# Side-chain changes in a minibinder against SET domain-containing protein 4

The target was SET domain-containing protein 4.

Target sequence: MYQVTDSFSYFRNLTFGWDGPSWRLLTALKLLCLEAEEFTCWKKVLLGEIISDTNEKTSLDIAQKICHYFIEETNAVLQKVSHMKDEESALINQLTLVETLWTEELKILQASAEILTSLQTAFT

Starting binder sequence: MSKFKKLKKKLKKEAKEVENEFDKILDETFEVLESGDYDEESVKEKKEIKKNLRKKFIKVLKLLWKYKKQLIFVEILEENYQ

Structure prediction before any mutation:
Amino acid sequence: MYQVTDSFSYFRNLTFGWDGPSWRLLTALKLLCLEAEEFTCWKKVLLGEIISDTNEKTSLDIAQKICHYFIEETNAVLQKVSHMKDEESALINQLTLVETLWTEELKILQASAEILTSLQTAFT
Amino acid sequence: MSKFKKLKKKLKKEAKEVENEFDKILDETFEVLESGDYDEESVKEKKEIKKNLRKKFIKVLKLLWKYKKQLIFVEILEENYQ
């Protein structure tokens, strides 16, 4: 049980959650999206300040693309697990656990995508 | 039995190495941004380095997700054999 929790700990700081992308993930993207004239503002980014519309638009766009990539990958896992449940009756309890875990992840990712869309609307 | 444990250990090691690459990307980003050289040639170099670091960052995130998928499956199978 706690070993499954350990596997999830690798992603805790770089995740999408019920409230959107994690602070660390979004801050890293904002730093990586700074334009040349914005480079000297990097400390303001670490303090959580919005430094430009361009920085916000670019970082949110990349976050949304990554989120949708993970949604697609999660749907692919769920489709494969559904197929395996039809073929592997001896593993049906384990495959149901996998299905439950990834179904919850899908819901979380979809919630993050909705929040990202809302944030992006503020800058279009 | 022992092959699931061996595979889990290998995947955890590989995932840790990828996580270390993420930390390296952040460190390199800070180093580029902390540099005091902002003449035209230095800014051009910083832009190119940062662009490459952004590409690496996205690849690292996707790779960590791949290991997440593999580790969850292996851990569930390990529990089945113990």

All structures and outcomes were computed predictions, and none was measured in a laboratory.

## L33I and E75P

Were the binder to take on L33I and E75P, the predicted result would be a large loss of binding. In the binder's first helix, Ile33 kept the leucine's contacts with target Phe39 and Trp42 but lost Leu34. In the second helix, Pro75 gave up the glutamate's hydrogen bonds to target Ser7 and the Val4 backbone. Proline may also have strained the helix, but neither change was isolated. The starting sequence remained the working design.

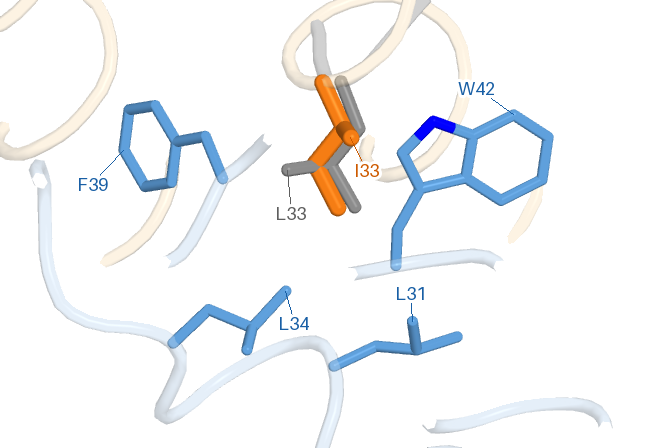
L33I beside target Leu31, Leu34, Phe39 and Trp42, with the old side chain gray, the new one orange and target residues blue. These views use one predicted model apiece and draw its polar contacts as dashes; the description keeps to bonds found in a majority of the models.

## Q82N

Incorporating Q82N was predicted to leave affinity about the same. Neither amide made a lasting target contact from the binder's C-terminus, so shortening the side chain probably mattered little. The change was not kept.

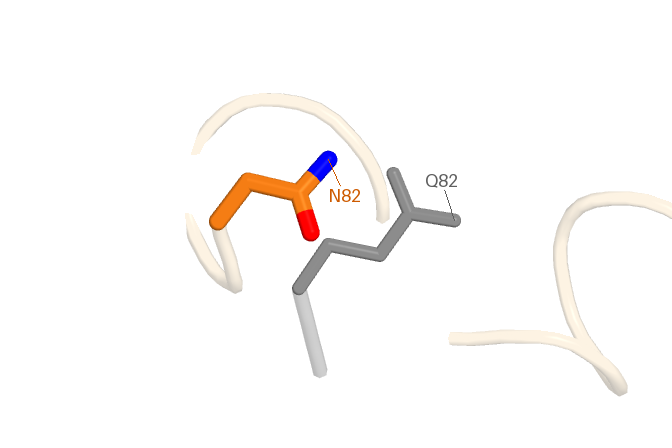
Q82N, with no target residue close enough to be drawn.

## Y38F and Y67F

Placed in the working design, Y38F and Y67F seemed unfavorable to predicted binding and were dropped. Each removed a hydroxyl from an aromatic ring. In the binder's loop, Tyr38 had rested against target Phe39 and Thr40, whereas Phe38 retained only Thr40. Position 67, in the second helix, grazed target Phe11 with either ring. The lost loop contact may have contributed, but this candidate did not separate the two changes.

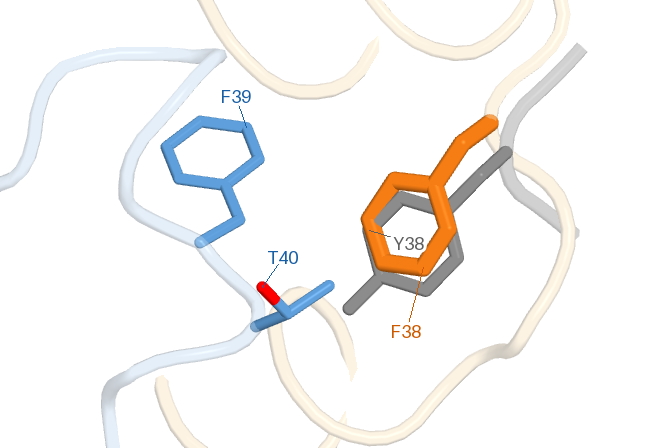
Y38F with target Phe39 and Thr40.

## Y38P, E75K and E79M

The prediction for Y38P, E75K and E79M was probably a worse binder, and the candidate was set aside. Pro38 lost the tyrosine's contacts with target Phe39 and Thr40. Lys75 stayed against target Val4 but lacked the glutamate's hydrogen bonds, while Met79 exchanged a hydrogen bond to the target's Met1 backbone for a faint contact with Leu97. Losses at both the loop and the far end of the second helix plausibly added up.

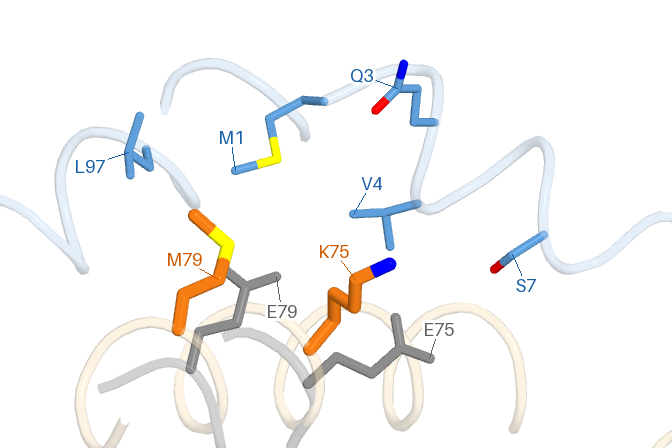
E75K and E79M near target Met1, Gln3, Val4, Ser7 and Leu97.

## L64V, Y67W and E78R

When L64V, Y67W and E78R were modeled, the complex was destabilized, so none was kept. All lay in the second helix. Val64 still met target Phe11, the larger Trp67 now pressed against it too, and Arg78 lost a marginal contact with target Gln3. Binder Trp65 and Phe73 also gained contacts, so the packing did not readily explain the decline.

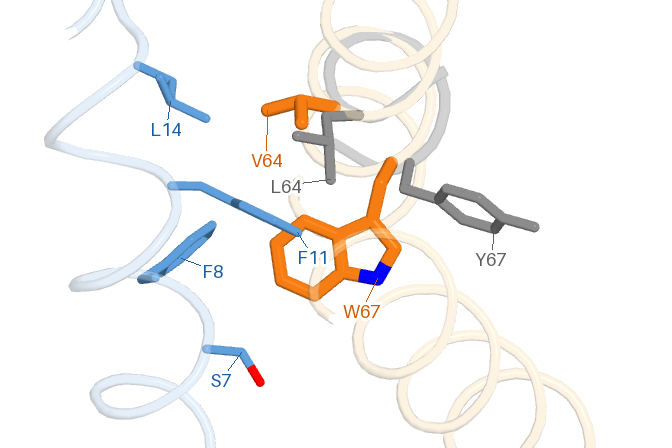
L64V and Y67W with target Ser7, Phe8, Phe11 and Leu14.

## K12S, K62F and E75R

Together, K12S, K62F and E75R were expected to weaken the complex and were not adopted. Ser12, in the first helix, settled against target Tyr10, and Phe62, in the second, reached target Phe70 as well as Tyr69. Arg75, however, lost the hydrogen bonds to target Val4 and Ser7. An arginine side chain cannot replace a carboxylate as a hydrogen-bond acceptor, which may have outweighed the added packing.

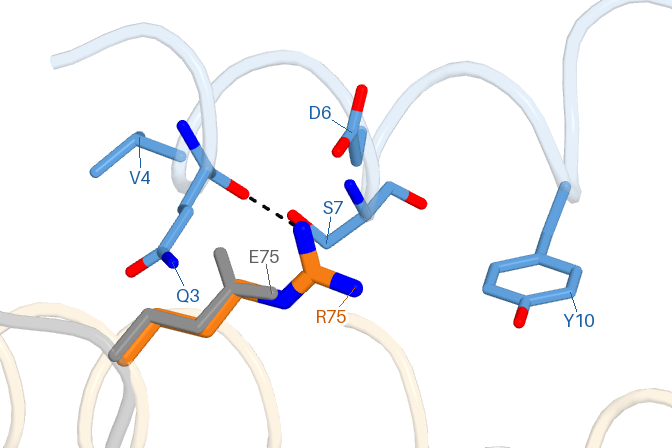
E75R near target Gln3, Val4, Asp6, Ser7 and Tyr10.

## K68E

Were the binder to take on K68E, no real change in binding would be expected. In the second helix, Lys68 had lain against target Phe8, Phe11 and Trp102 and formed a salt bridge with Glu105. Glu68 kept only the phenylalanine contacts, while binder Trp65 gained target Phe11 and binder Phe73 gained target Val98. Either these gains compensated or the salt bridge contributed little. The working design kept its lysine.

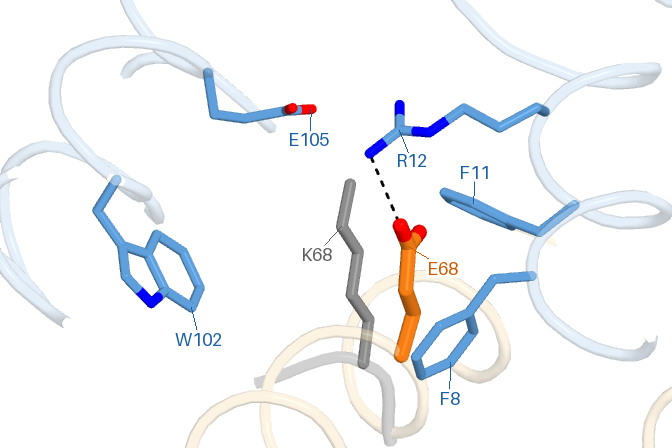
K68E among target Phe8, Phe11, Arg12, Trp102 and Glu105.

## F73W and I76A

Incorporating F73W and I76A boosted predicted affinity, and this candidate became the working design. Late in the second helix, Phe73 had contacted target Met84, and the broader Trp73 extended to target Leu95 and Val98 as well. Ala76 only skimmed target Gln94, Leu97 and Val98, where isoleucine had sat firmly. The indole probably covered this hydrophobic patch better, perhaps with room provided by alanine, although the gain could be assigned only to the pair.

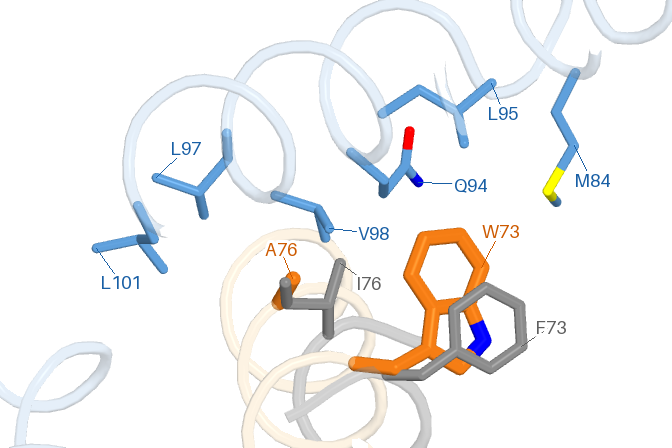
F73W and I76A with target Met84, Gln94, Leu95, Leu97 and Val98.

## F22M, L26W and K47R

In the new working design, F22M, L26W and K47R seemed inconsequential for predicted binding and were left out. In the first helix, Trp26 reached beyond target Ala28 to Leu31 and Leu32, but Met22 lost target Arg24 and Ala28, keeping Leu14. Arg47, in the second helix, loosened against target Ala36 and Phe39, and the salt bridge from binder Asp23 to target Arg24 disappeared. Gains and losses apparently balanced.

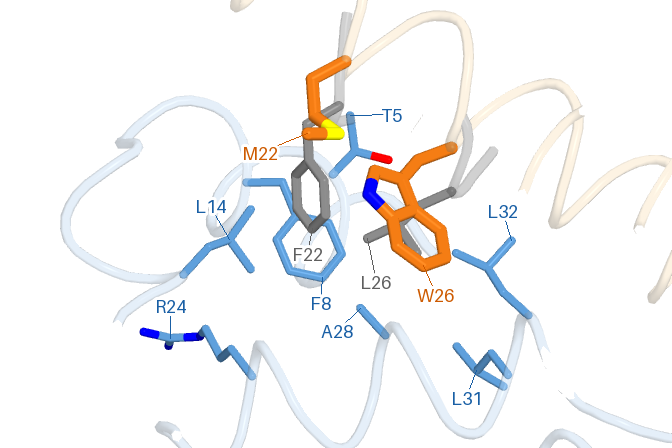
L26W and F22M near target Leu14, Arg24, Ala28, Leu31 and Leu32.

## E19I, L61V and L77Q

The prediction for E19I, L61V and L77Q was probably a neutral effect, and the working design stood. Ile19, in the first helix, made firmer contact with target Tyr10 and Leu14, as did Gln77, in the second, with target Gln94. The shorter Val61 traded target Leu25 and Ile66 for Phe70, which may have offset those gains.

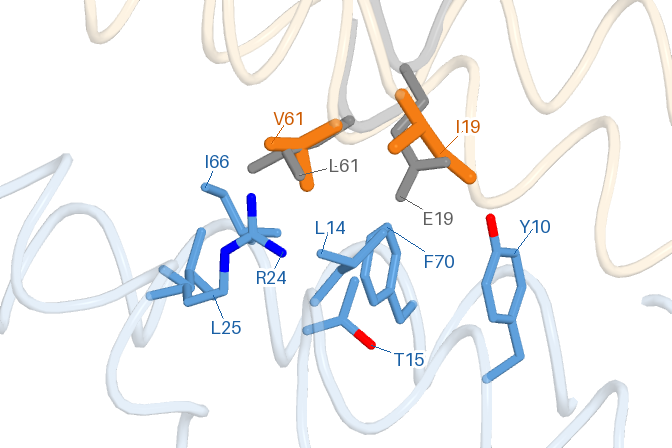
L61V and E19I with target Tyr10, Leu14, Leu25, Ile66 and Phe70.

## L33I and F57H

When L33I and F57H were modeled, the complex was strongly destabilized, and both were rejected. From the second helix, Phe57 had occupied a hydrophobic patch formed by target Leu25, Ala28, Leu29 and Leu32. The smaller, more polar His57 reached only Leu29 and Leu32 of that patch, and Ile33 again lost target Leu34. Both candidates carrying L33I fared far worse, suggesting that a beta-branched residue fitted poorly there, although each included another plausible cause.

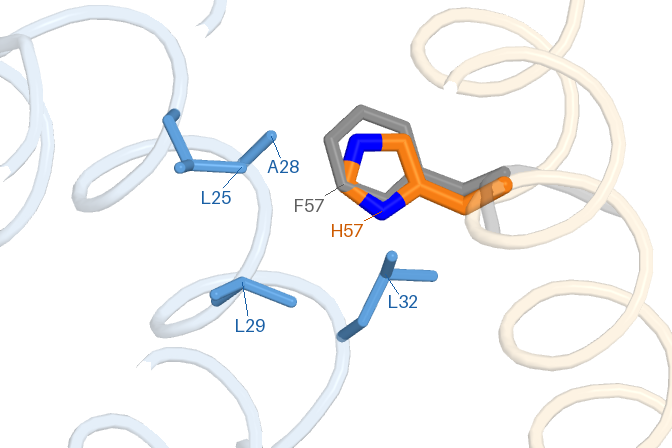
F57H against target Leu25, Ala28, Leu29 and Leu32.

## E34I and K62D

E34I with K62D was expected to leave the strength of the complex essentially unchanged, and neither was retained. Near the end of the first helix, Ile34 contacted target Phe39 and Thr40 in place of Trp42. The short Asp62 only brushed target Tyr69, on which lysine had rested. Binder Glu19 and Leu26 gained contacts while Phe22 lost them, suggesting a redistribution with no net benefit.

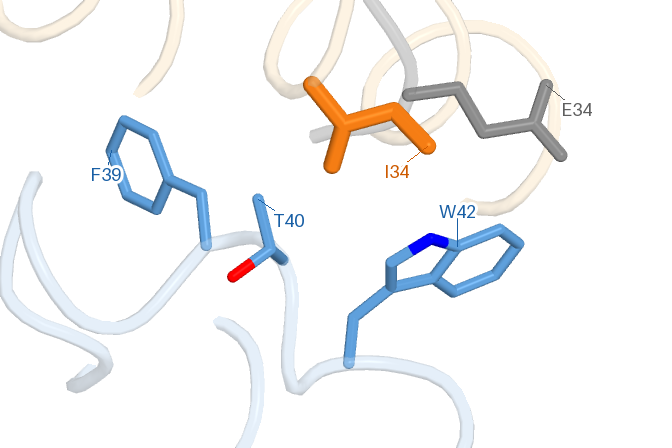
E34I beside target Phe39, Thr40 and Trp42.

## E34S and K62R

Were the binder to take on E34S and K62R, predicted binding would stay about the same. Ser34 preserved the contact with target Trp42, and Arg62 that with target Tyr69. Binder Leu33 added a contact with target Leu31 and a hydrogen bond from its backbone to target Trp42, without evident benefit. Positions 34 and 62 again appeared tolerant, and the changes were not carried forward.

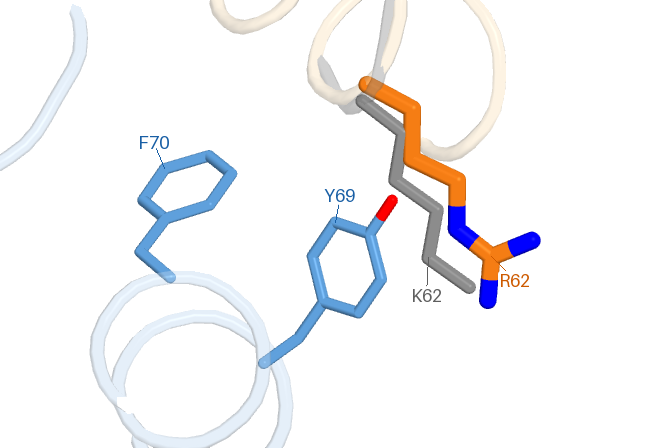
K62R with target Tyr69 and Phe70.

## Y67F

Incorporating Y67F alone reduced predicted affinity, so tyrosine stayed. Both rings made only glancing contact with target Phe11, and the contacts did not explain why the hydroxyl mattered. The result suggested that Y67F could also have contributed to the earlier decline, when it accompanied Y38F.

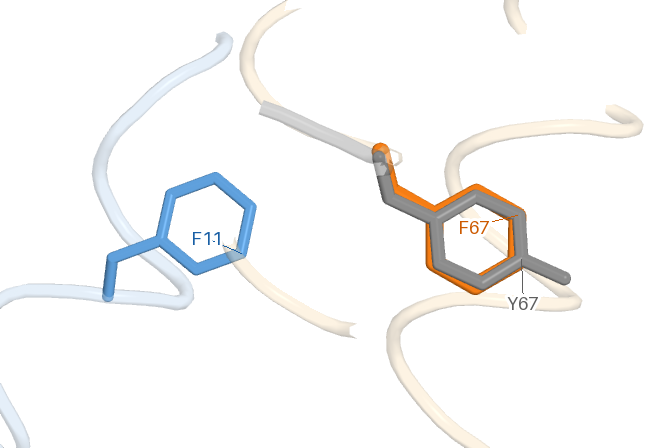
Y67F next to target Phe11.

## L33R, A76L and E79M

Placed in the working design, L33R, A76L and E79M seemed highly unfavorable to predicted binding and were discarded. Leu76 engaged target Gln94, Leu95 and Val98, and Met79 engaged target Val4, Gln94 and Leu97. Arg33, however, lost target Leu34 and Trp42, and nearby binder residues Phe30, Glu34 and Tyr38 also lost contacts. A charge in this hydrophobic cluster probably cost more than the added packing elsewhere could return.

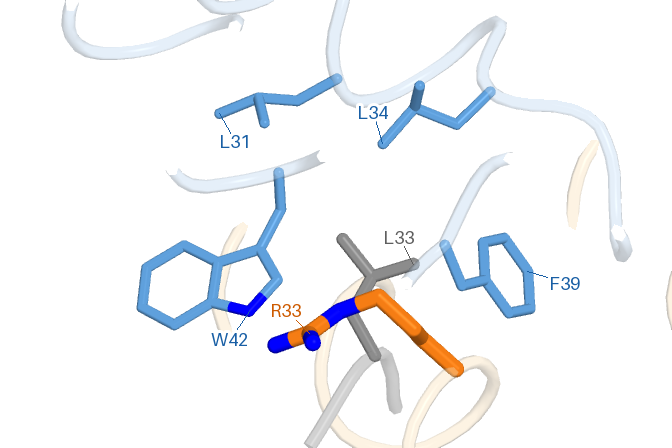
L33R among target Leu31, Leu34, Phe39 and Trp42.

## F57Y

The prediction for F57Y was probably a neutral change, and it was not kept. Tyr57 held target Ala28 and Leu32 but lost Leu25 and Leu29. Meanwhile, binder Glu19 gained a hydrogen bond to target Tyr10 and a salt bridge with target Arg24. Those gains may have compensated, or a six-membered aromatic ring may have been sufficient at this site.

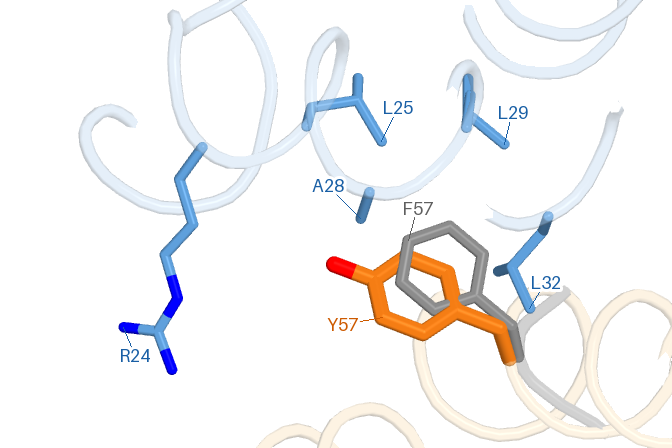
F57Y with target Arg24, Leu25, Ala28, Leu29 and Leu32.

## W65F

When W65F was modeled, the complex was stabilized, and the change joined the working design. Midway along the second helix, Trp65 had contacted target Phe70, Trp102, Glu105 and Leu109. Phe65 kept the aromatic partners and met target Glu73 instead of the others. The gain belonged to this change alone, possibly because the smaller ring fitted more comfortably among the target's aromatic side chains.

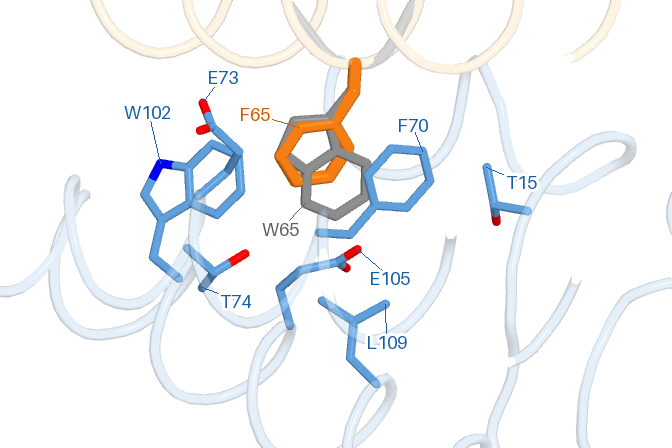
W65F among target Phe70, Glu73, Trp102, Glu105 and Leu109.

## L26V, F30I and N80G

Together, L26V, F30I and N80G were expected to strengthen the complex, and all were kept. In the first helix, Val26 maintained contact with target Ala28, and Ile30 with target Leu31, Trp42 and Leu46. Near the end of the second, Gly80 largely withdrew from target Gln94. Binder Lys68 gained packing against target Glu105, while binder Lys50 lost a hydrogen bond to the target's Leu34 backbone. Smaller side chains may have eased the fit, but the contacts identified no clear cause.

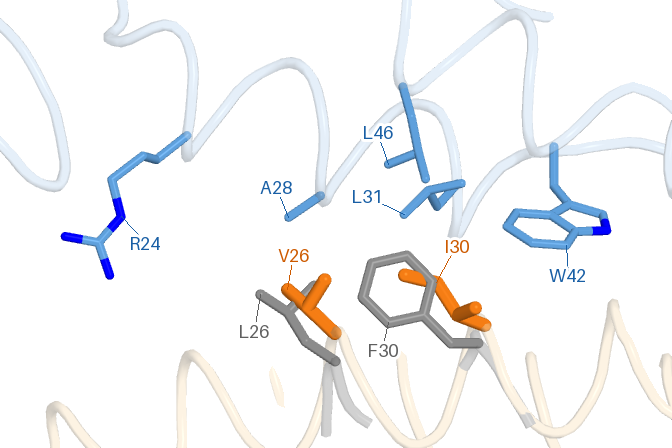
F30I and L26V with target Arg24, Ala28, Leu31, Trp42 and Leu46.

## The design with L26V, F30I, W65F, F73W, I76A and N80G

The last candidate was the best overall. It was predicted to bind far better than the starting design, and its interface was modeled with confidence.

Final binder sequence: MSKFKKLKKKLKKEAKEVENEFDKIVDETIEVLESGDYDEESVKEKKEIKKNLRKKFIKVLKLLFKYKKQLIWVEALEEGYQ

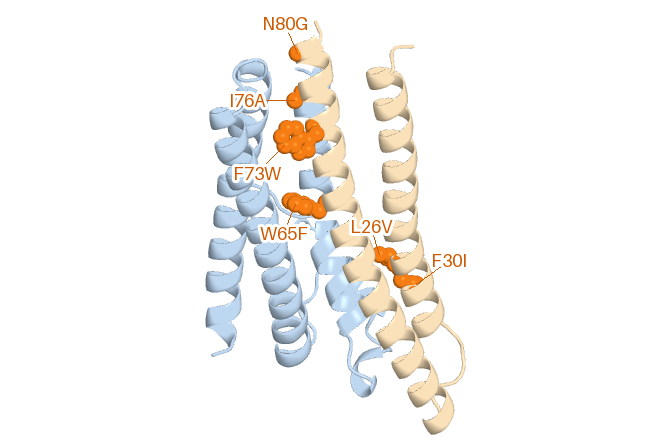
The final complex, with the target pale blue, the binder pale orange and side chains that differ from the start as orange spheres.

## What the predictions favored

The predictions favored hydrophobic side chains sized to their sites, as added bulk and contacts did not reliably help. On the first helix, this meant Val26 against target Ala28, and Ile30 and Leu33 around target Trp42. On the second, it meant phenylalanine or tyrosine at 57 over target Ala28 and Leu32, phenylalanine rather than tryptophan at 65 beside target Phe70 and Trp102, and Trp73, paired with Ala76, against target Met84, Leu95 and Val98. Among the adopted changes, only W65F was tested alone.

The favored design also retained Tyr38 against target Phe39 and Thr40, Tyr67 despite its slight contact, and Glu75 and Glu79 as hydrogen-bond acceptors for the target's N-terminal backbone. Binder positions 34, 68 and 82 tolerated the replacements tried, as did 62 for aspartate and arginine.

The predictions argued against phenylalanine at 67 and, less directly because other changes came with them, against isoleucine or arginine at 33, histidine at 57, and replacing binder Tyr38 or Glu75.